Reading a nanobody interface on the Lid2 ARID domain

The target is the ARID domain of Lid2 complex component lid2, from Schizosaccharomyces pombe: YEKNYDYFKKLKAFHESRGLYFYHPPIIGNRPVDFLRLRNAISKFTNSGSSLNNEILHKVIIYLRLEDTKEVRQVLTRCYDRYIKPFERDSS

The starting binder is a 116-residue nanobody: QLQLVESGGGLVQAGGSMRLSCAASGSITGYFMGWHRQAPGKQRELVAAIWYEFTYYDDSVKGRFTISRDNTKNTVYLQMNSLKVEDTAVYYCARLDFAGYGPGYWGQGTQVTVSS

Numbering runs sequentially along each chain, without an antibody scheme. The site includes a target helix bearing Asn4, Tyr5, Phe8, Lys9 and Lys12, a loop from Tyr23 to Asp34, and nearby Arg37 and Leu64 to Leu66. The binder's CDR2 covers the helix and the start of the loop, CDR1 meets the target's Pro32, and CDR3 lies along the loop's far end.

All structures and binding outcomes here come from computational prediction, not measurement. Each mutant is compared with the parent, meaning the best design so far.

With Y52V, predicted binding deteriorates. In CDR2, both tyrosine and valine rest against the target's Tyr5, and contacts even appear elsewhere, so the contacts do not explain the loss. Tyr52 stays.

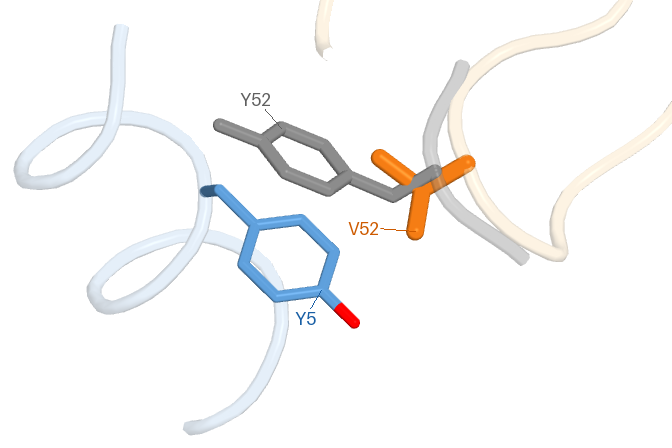
Y52V beside target Tyr5, with the old side chain gray, the new one orange and target residues blue. In every panel, a dashed line is a polar contact in that particular model; some don't hold up in repeat predictions, and the text doesn't count them.

With F32Y, the binder is predicted to hold the target more firmly. This CDR1 ring still lies on the target's Pro32, but now also touches and hydrogen-bonds to His24. The added hydroxyl may help in this parent, though a new bond alone does not prove the cause. This mutant becomes the parent.

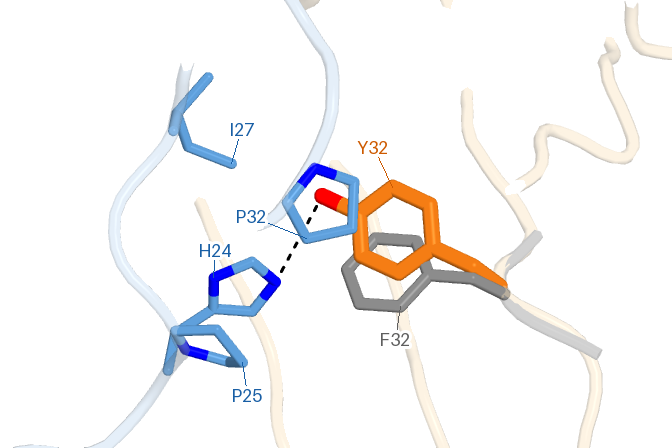
F32Y with target His24, Pro25, Ile27 and Pro32.

The L96V mutant is computed to bind slightly more strongly than the parent. The shorter CDR3 side chain largely withdraws from the target's Arg31, while framework Arg44 gains a backbone hydrogen bond to the target's Asn30. Perhaps the loop settles a little better. The swap is kept.

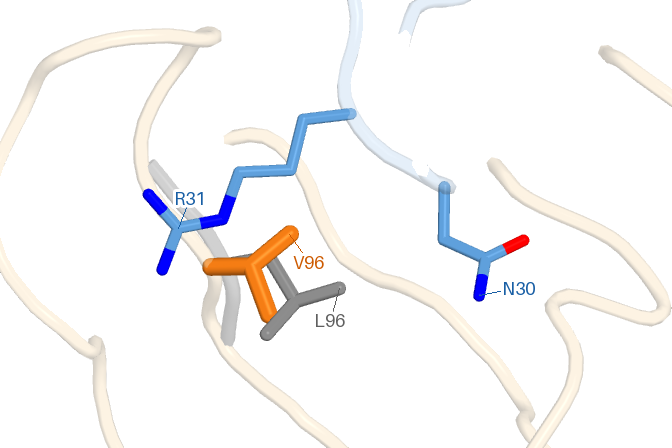
L96V with target Asn30 and Arg31.

F54Y is classed as neutral for predicted affinity. Either CDR2 ring sits against the target's Tyr5, Phe8 and Lys12, and the hydroxyl finds no new partner. Phe54 stays.

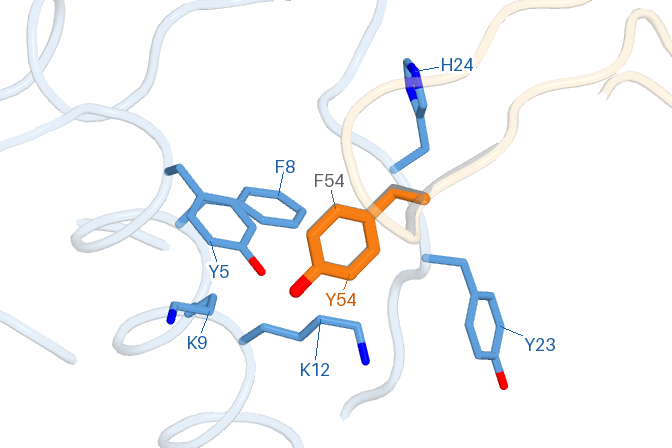
F54Y with target Tyr5, Phe8, Lys9 and Lys12.

Modelled with the target, Y32R appears to be a far weaker binder. Tyrosine touches the target's His24 and Pro32, whereas the arginine mutant cannot be placed reliably. A flexible, charged chain is presumably a poor substitute for a flat ring, and Tyr32 stays.

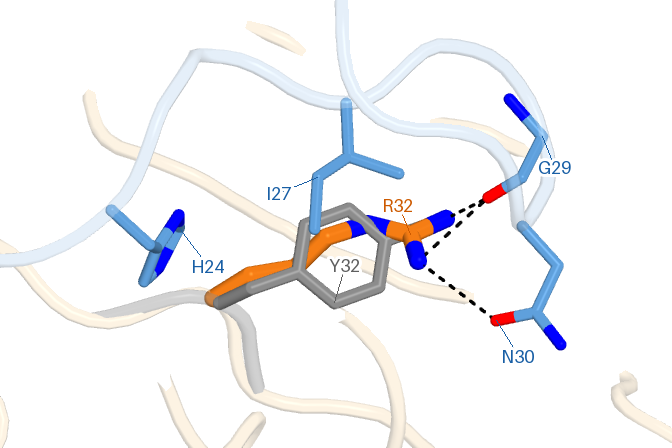
Y32R, with the old binder laid onto the new pose, near target His24, Ile27, Gly29 and Asn30.

For A99L, predicted binding worsens. Leucine keeps this CDR3 position's backbone hydrogen bonds to the target's Pro32 and Arg37 and adds packing on Ile28, Arg31 and Leu66. However, binder Tyr101 and Pro103 lose their hydrogen bonds to target Asp34 and Arg31, respectively. The bulk may disturb the rest of this CDR3, despite a new salt bridge from binder Glu53 to target Lys9. Ala99 stays.

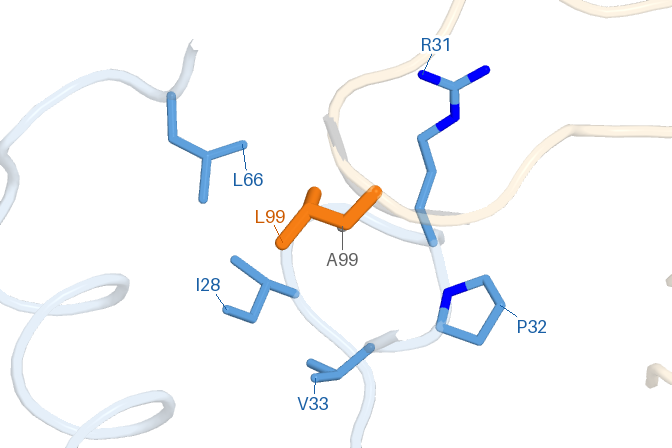
A99L with target Ile28, Arg31, Pro32, Val33 and Leu66.

With G104P, the binder is expected to hold on about as firmly. Both residues only graze the target's Arg31, and contacts elsewhere are both gained and lost. This edge of CDR3 seems to tolerate a rigid residue, but the swap is not kept.

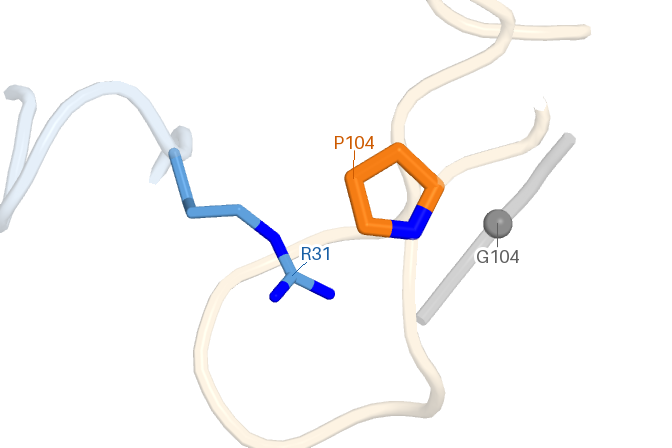
G104P with target Arg31.

The Y32I mutant is predicted to be far weaker than the parent. No dependable binding arrangement emerges to compare with tyrosine's hold on the target's His24 and Pro32. Taken with arginine, this suggests that the position needs an aromatic ring and that hydrophobicity is not enough. Tyr32 stays.

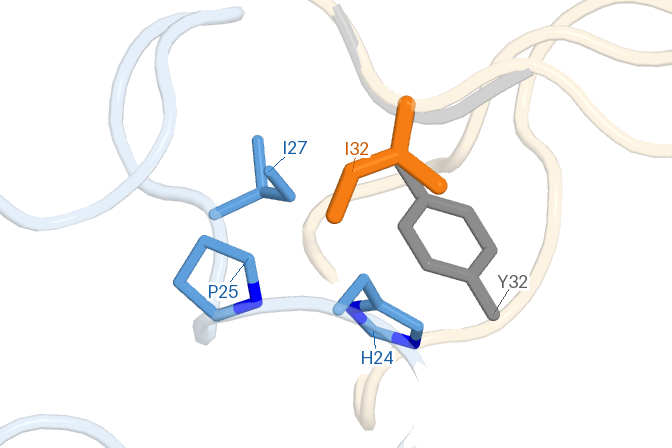
Y32I, with the old binder laid onto the new pose, near target His24, Pro25 and Ile27.

G100W is classed as reducing predicted affinity. Glycine in CDR3 makes only glancing contact, while tryptophan presses on the target's Val33, Asp34, Arg37, Leu64 and Leu66. Binder Ala99 loses its backbone hydrogen bond to target Arg37, so filling this space may displace the main chain. The swap is dropped.

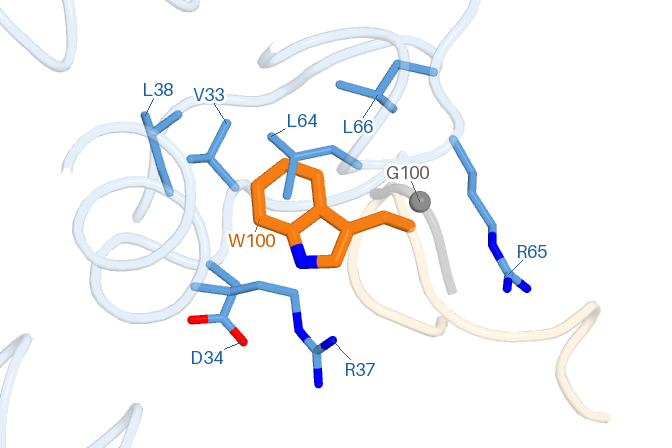
G100W with target Val33, Asp34, Arg37, Leu64 and Leu66.

In the modelled complex, G100M looks far weaker. Methionine also adds packing, on the target's Val33, Asp34, Arg37 and Leu64, but framework Arg44 and Leu46 lose their backbone hydrogen bonds to target Asn30, and binder Tyr56 leaves target Ile27. Both replacements suggest that the smallness or backbone freedom of Gly100 matters more than extra contact, and it stays.

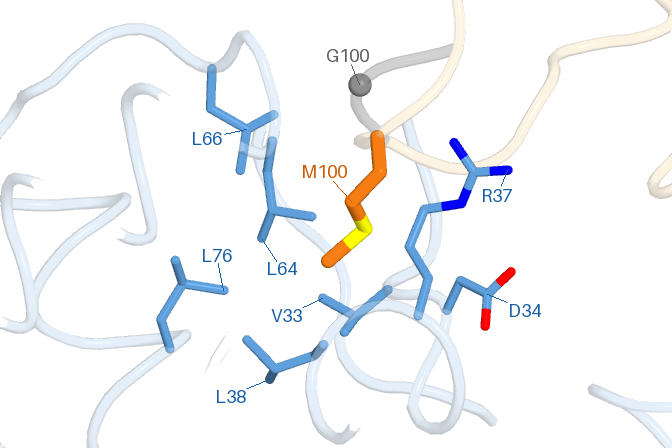
G100M with target Val33, Asp34, Arg37 and Leu64.

For D97F, predicted binding is essentially unchanged. This CDR3 aspartate hydrogen-bonds to the target's Tyr1 in the parent, while phenylalanine merely brushes Arg31 and Pro32. That bond seems dispensable, or is offset by a new backbone bond from binder Gly100 to target Arg65. Asp97 stays.

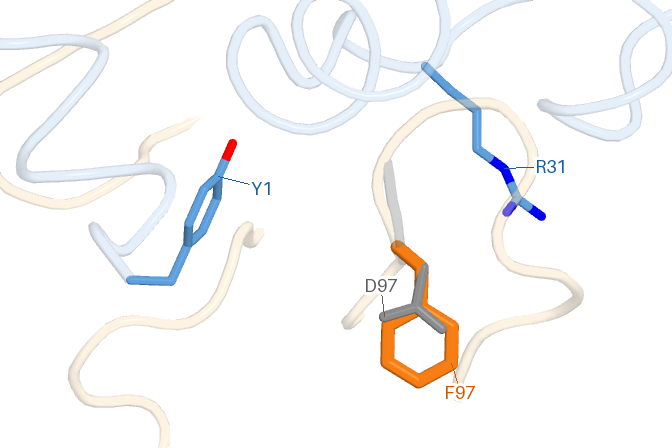
D97F with target Tyr1 and Arg31.

With W51I, the binder is predicted to hold the target far less firmly. The CDR2 tryptophan spans the target's Asn4, Tyr5, Phe8 and Pro25, joining helix to loop, and without it the binder's placement is uncertain. Isoleucine probably cannot cover so broad a surface. Trp51 stays.

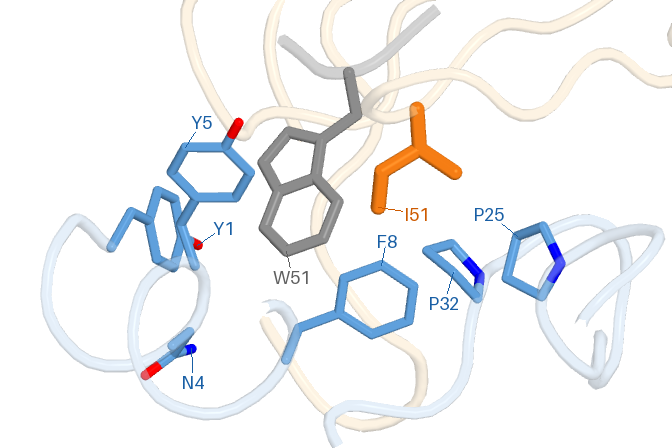
W51I with target Asn4, Tyr5, Phe8 and Pro25.

The Y56N mutant is computed to be weaker than the parent. The CDR2 tyrosine lies against the target's His24 and Ile27. Asparagine keeps His24 and even hydrogen-bonds to it, but loses Ile27, and the framework lets go of target Asn30. The polar bond apparently cannot replace the ring's reach, so Tyr56 stays.

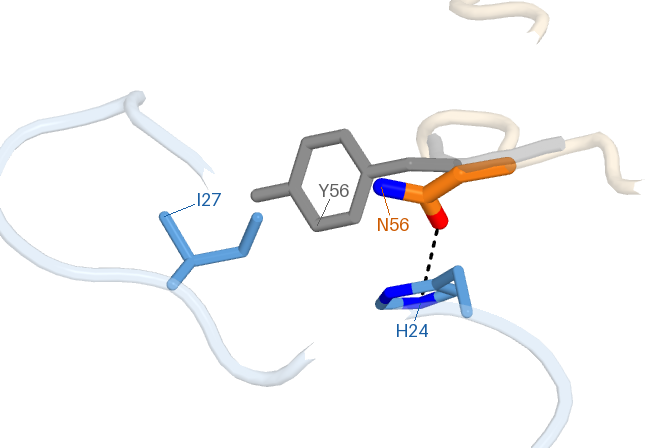
Y56N with target His24 and Ile27.

Y101G is classed as enhancing predicted affinity. The CDR3 tyrosine hydrogen-bonds to the target's Asp34 and leans on Arg37, while glycine hardly reaches Arg31 or Arg37. Lost contacts do not explain a gain, though a less crowded, more flexible CDR3 may fit more comfortably. This mutant becomes the parent.

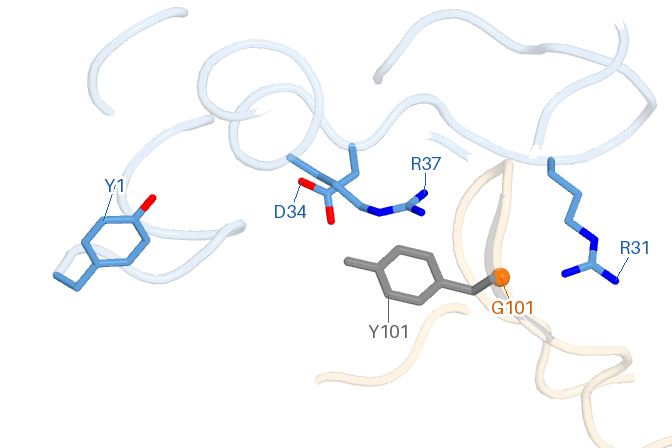
Y101G with target Tyr1, Arg31, Asp34 and Arg37.

For Y56I, predicted binding declines. Like asparagine, isoleucine touches the target's His24 but misses Ile27, and here binder Tyr32 also loses its hold on His24. A polar and a nonpolar replacement both fall short, which points to the ring's size and shape. Tyr56 stays.

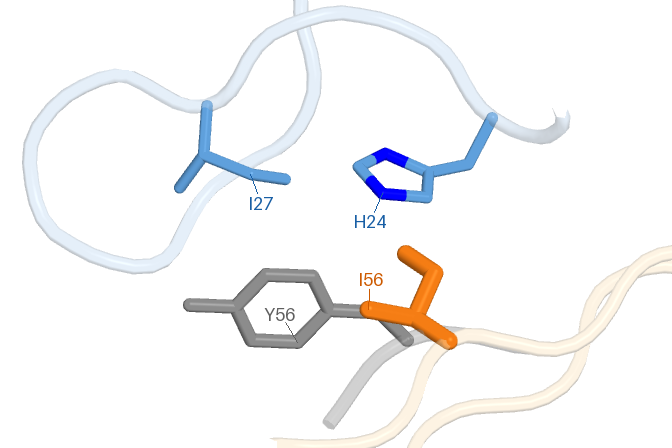
Y56I with target His24 and Ile27.

With Y32F, the binder is expected to grip about as firmly. This reversion keeps the target's Pro32 and gives up His24, while framework Leu46 picks up target Ile27. The hydroxyl's earlier benefit thus seems to depend on context, since the parent now carries Val96 and Gly101. The ring is what the tolerated residues share. Tyr32 is retained.

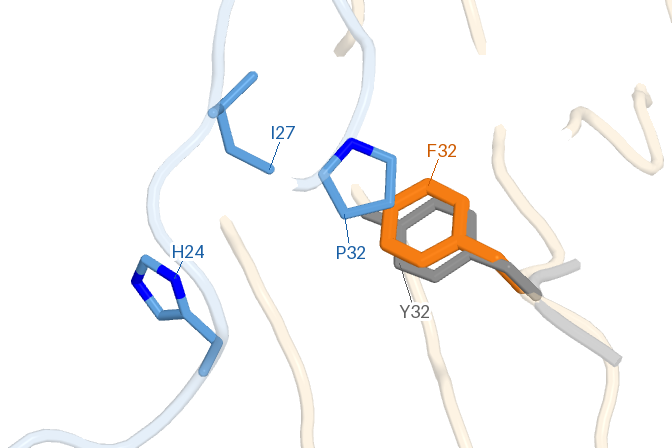
Y32F with target His24, Ile27 and Pro32.

A99L, tried on the current parent, is about equal to it in predicted binding. Leucine again preserves the backbone bonds to the target's Pro32 and Arg37, and it touches Ile28, Arg31, Val33 and Leu66. Only Y101G separates this parent from the one that A99L weakens, so removing the tyrosine may let CDR3 accommodate leucine. Ala99 stays.

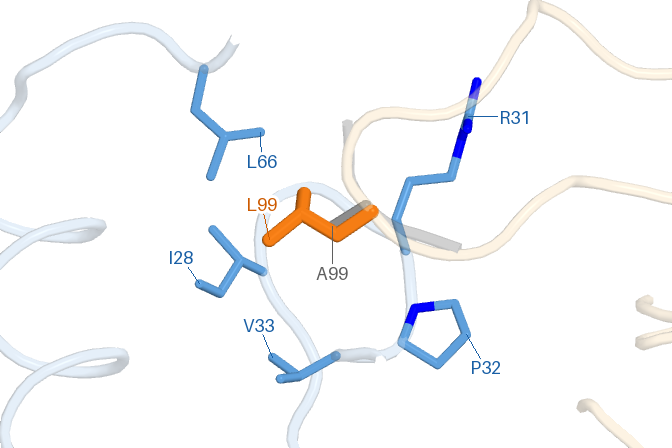
A99L with target Ile28, Arg31, Pro32, Val33 and Leu66.

The best design is F32Y/L96V/Y101G, which has a confidently modelled interface and is predicted to bind far better than the start: QLQLVESGGGLVQAGGSMRLSCAASGSITGYYMGWHRQAPGKQRELVAAIWYEFTYYDDSVKGRFTISRDNTKNTVYLQMNSLKVEDTAVYYCARVDFAGGGPGYWGQGTQVTVSS

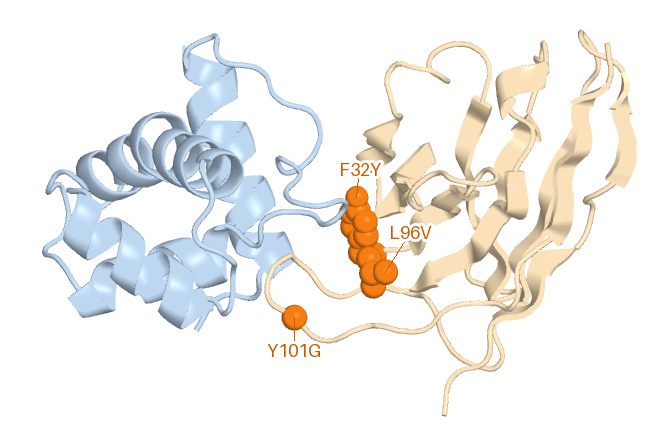
The whole final complex, with the target pale blue, the binder pale orange and side chains that differ from the start as orange spheres.

Against this target, the predictions favor an aromatic face on CDR1 and CDR2. Binder Trp51 bridges the target's helix and Pro25, Tyr52 meets target Tyr5, and phenylalanine or tyrosine at 54 covers the helix. Binder Tyr56 reaches both His24 and Ile27 on the target, and a ring at 32 rests on target Pro32, with tyrosine at least as good as phenylalanine. Every nonaromatic replacement tried at 32, 51, 52 or 56 lowers predicted binding, most severely at 32 and 51.

In CDR3, the predictions favor mostly small side chains around Phe98, which lies on the target's Pro32 to Asp34. That means alanine at 99, glycine at 100 and 101, and, by a slight margin, valine at 96. Backbone hydrogen bonds tie this loop to the target's Arg31, Pro32 and Arg37, and tie framework Arg44 and Leu46 to target Asn30. Binder positions 97 and 104 tolerate the swaps tried. Avoid bulk at 100 and 101, where more contact comes with weaker predicted binding.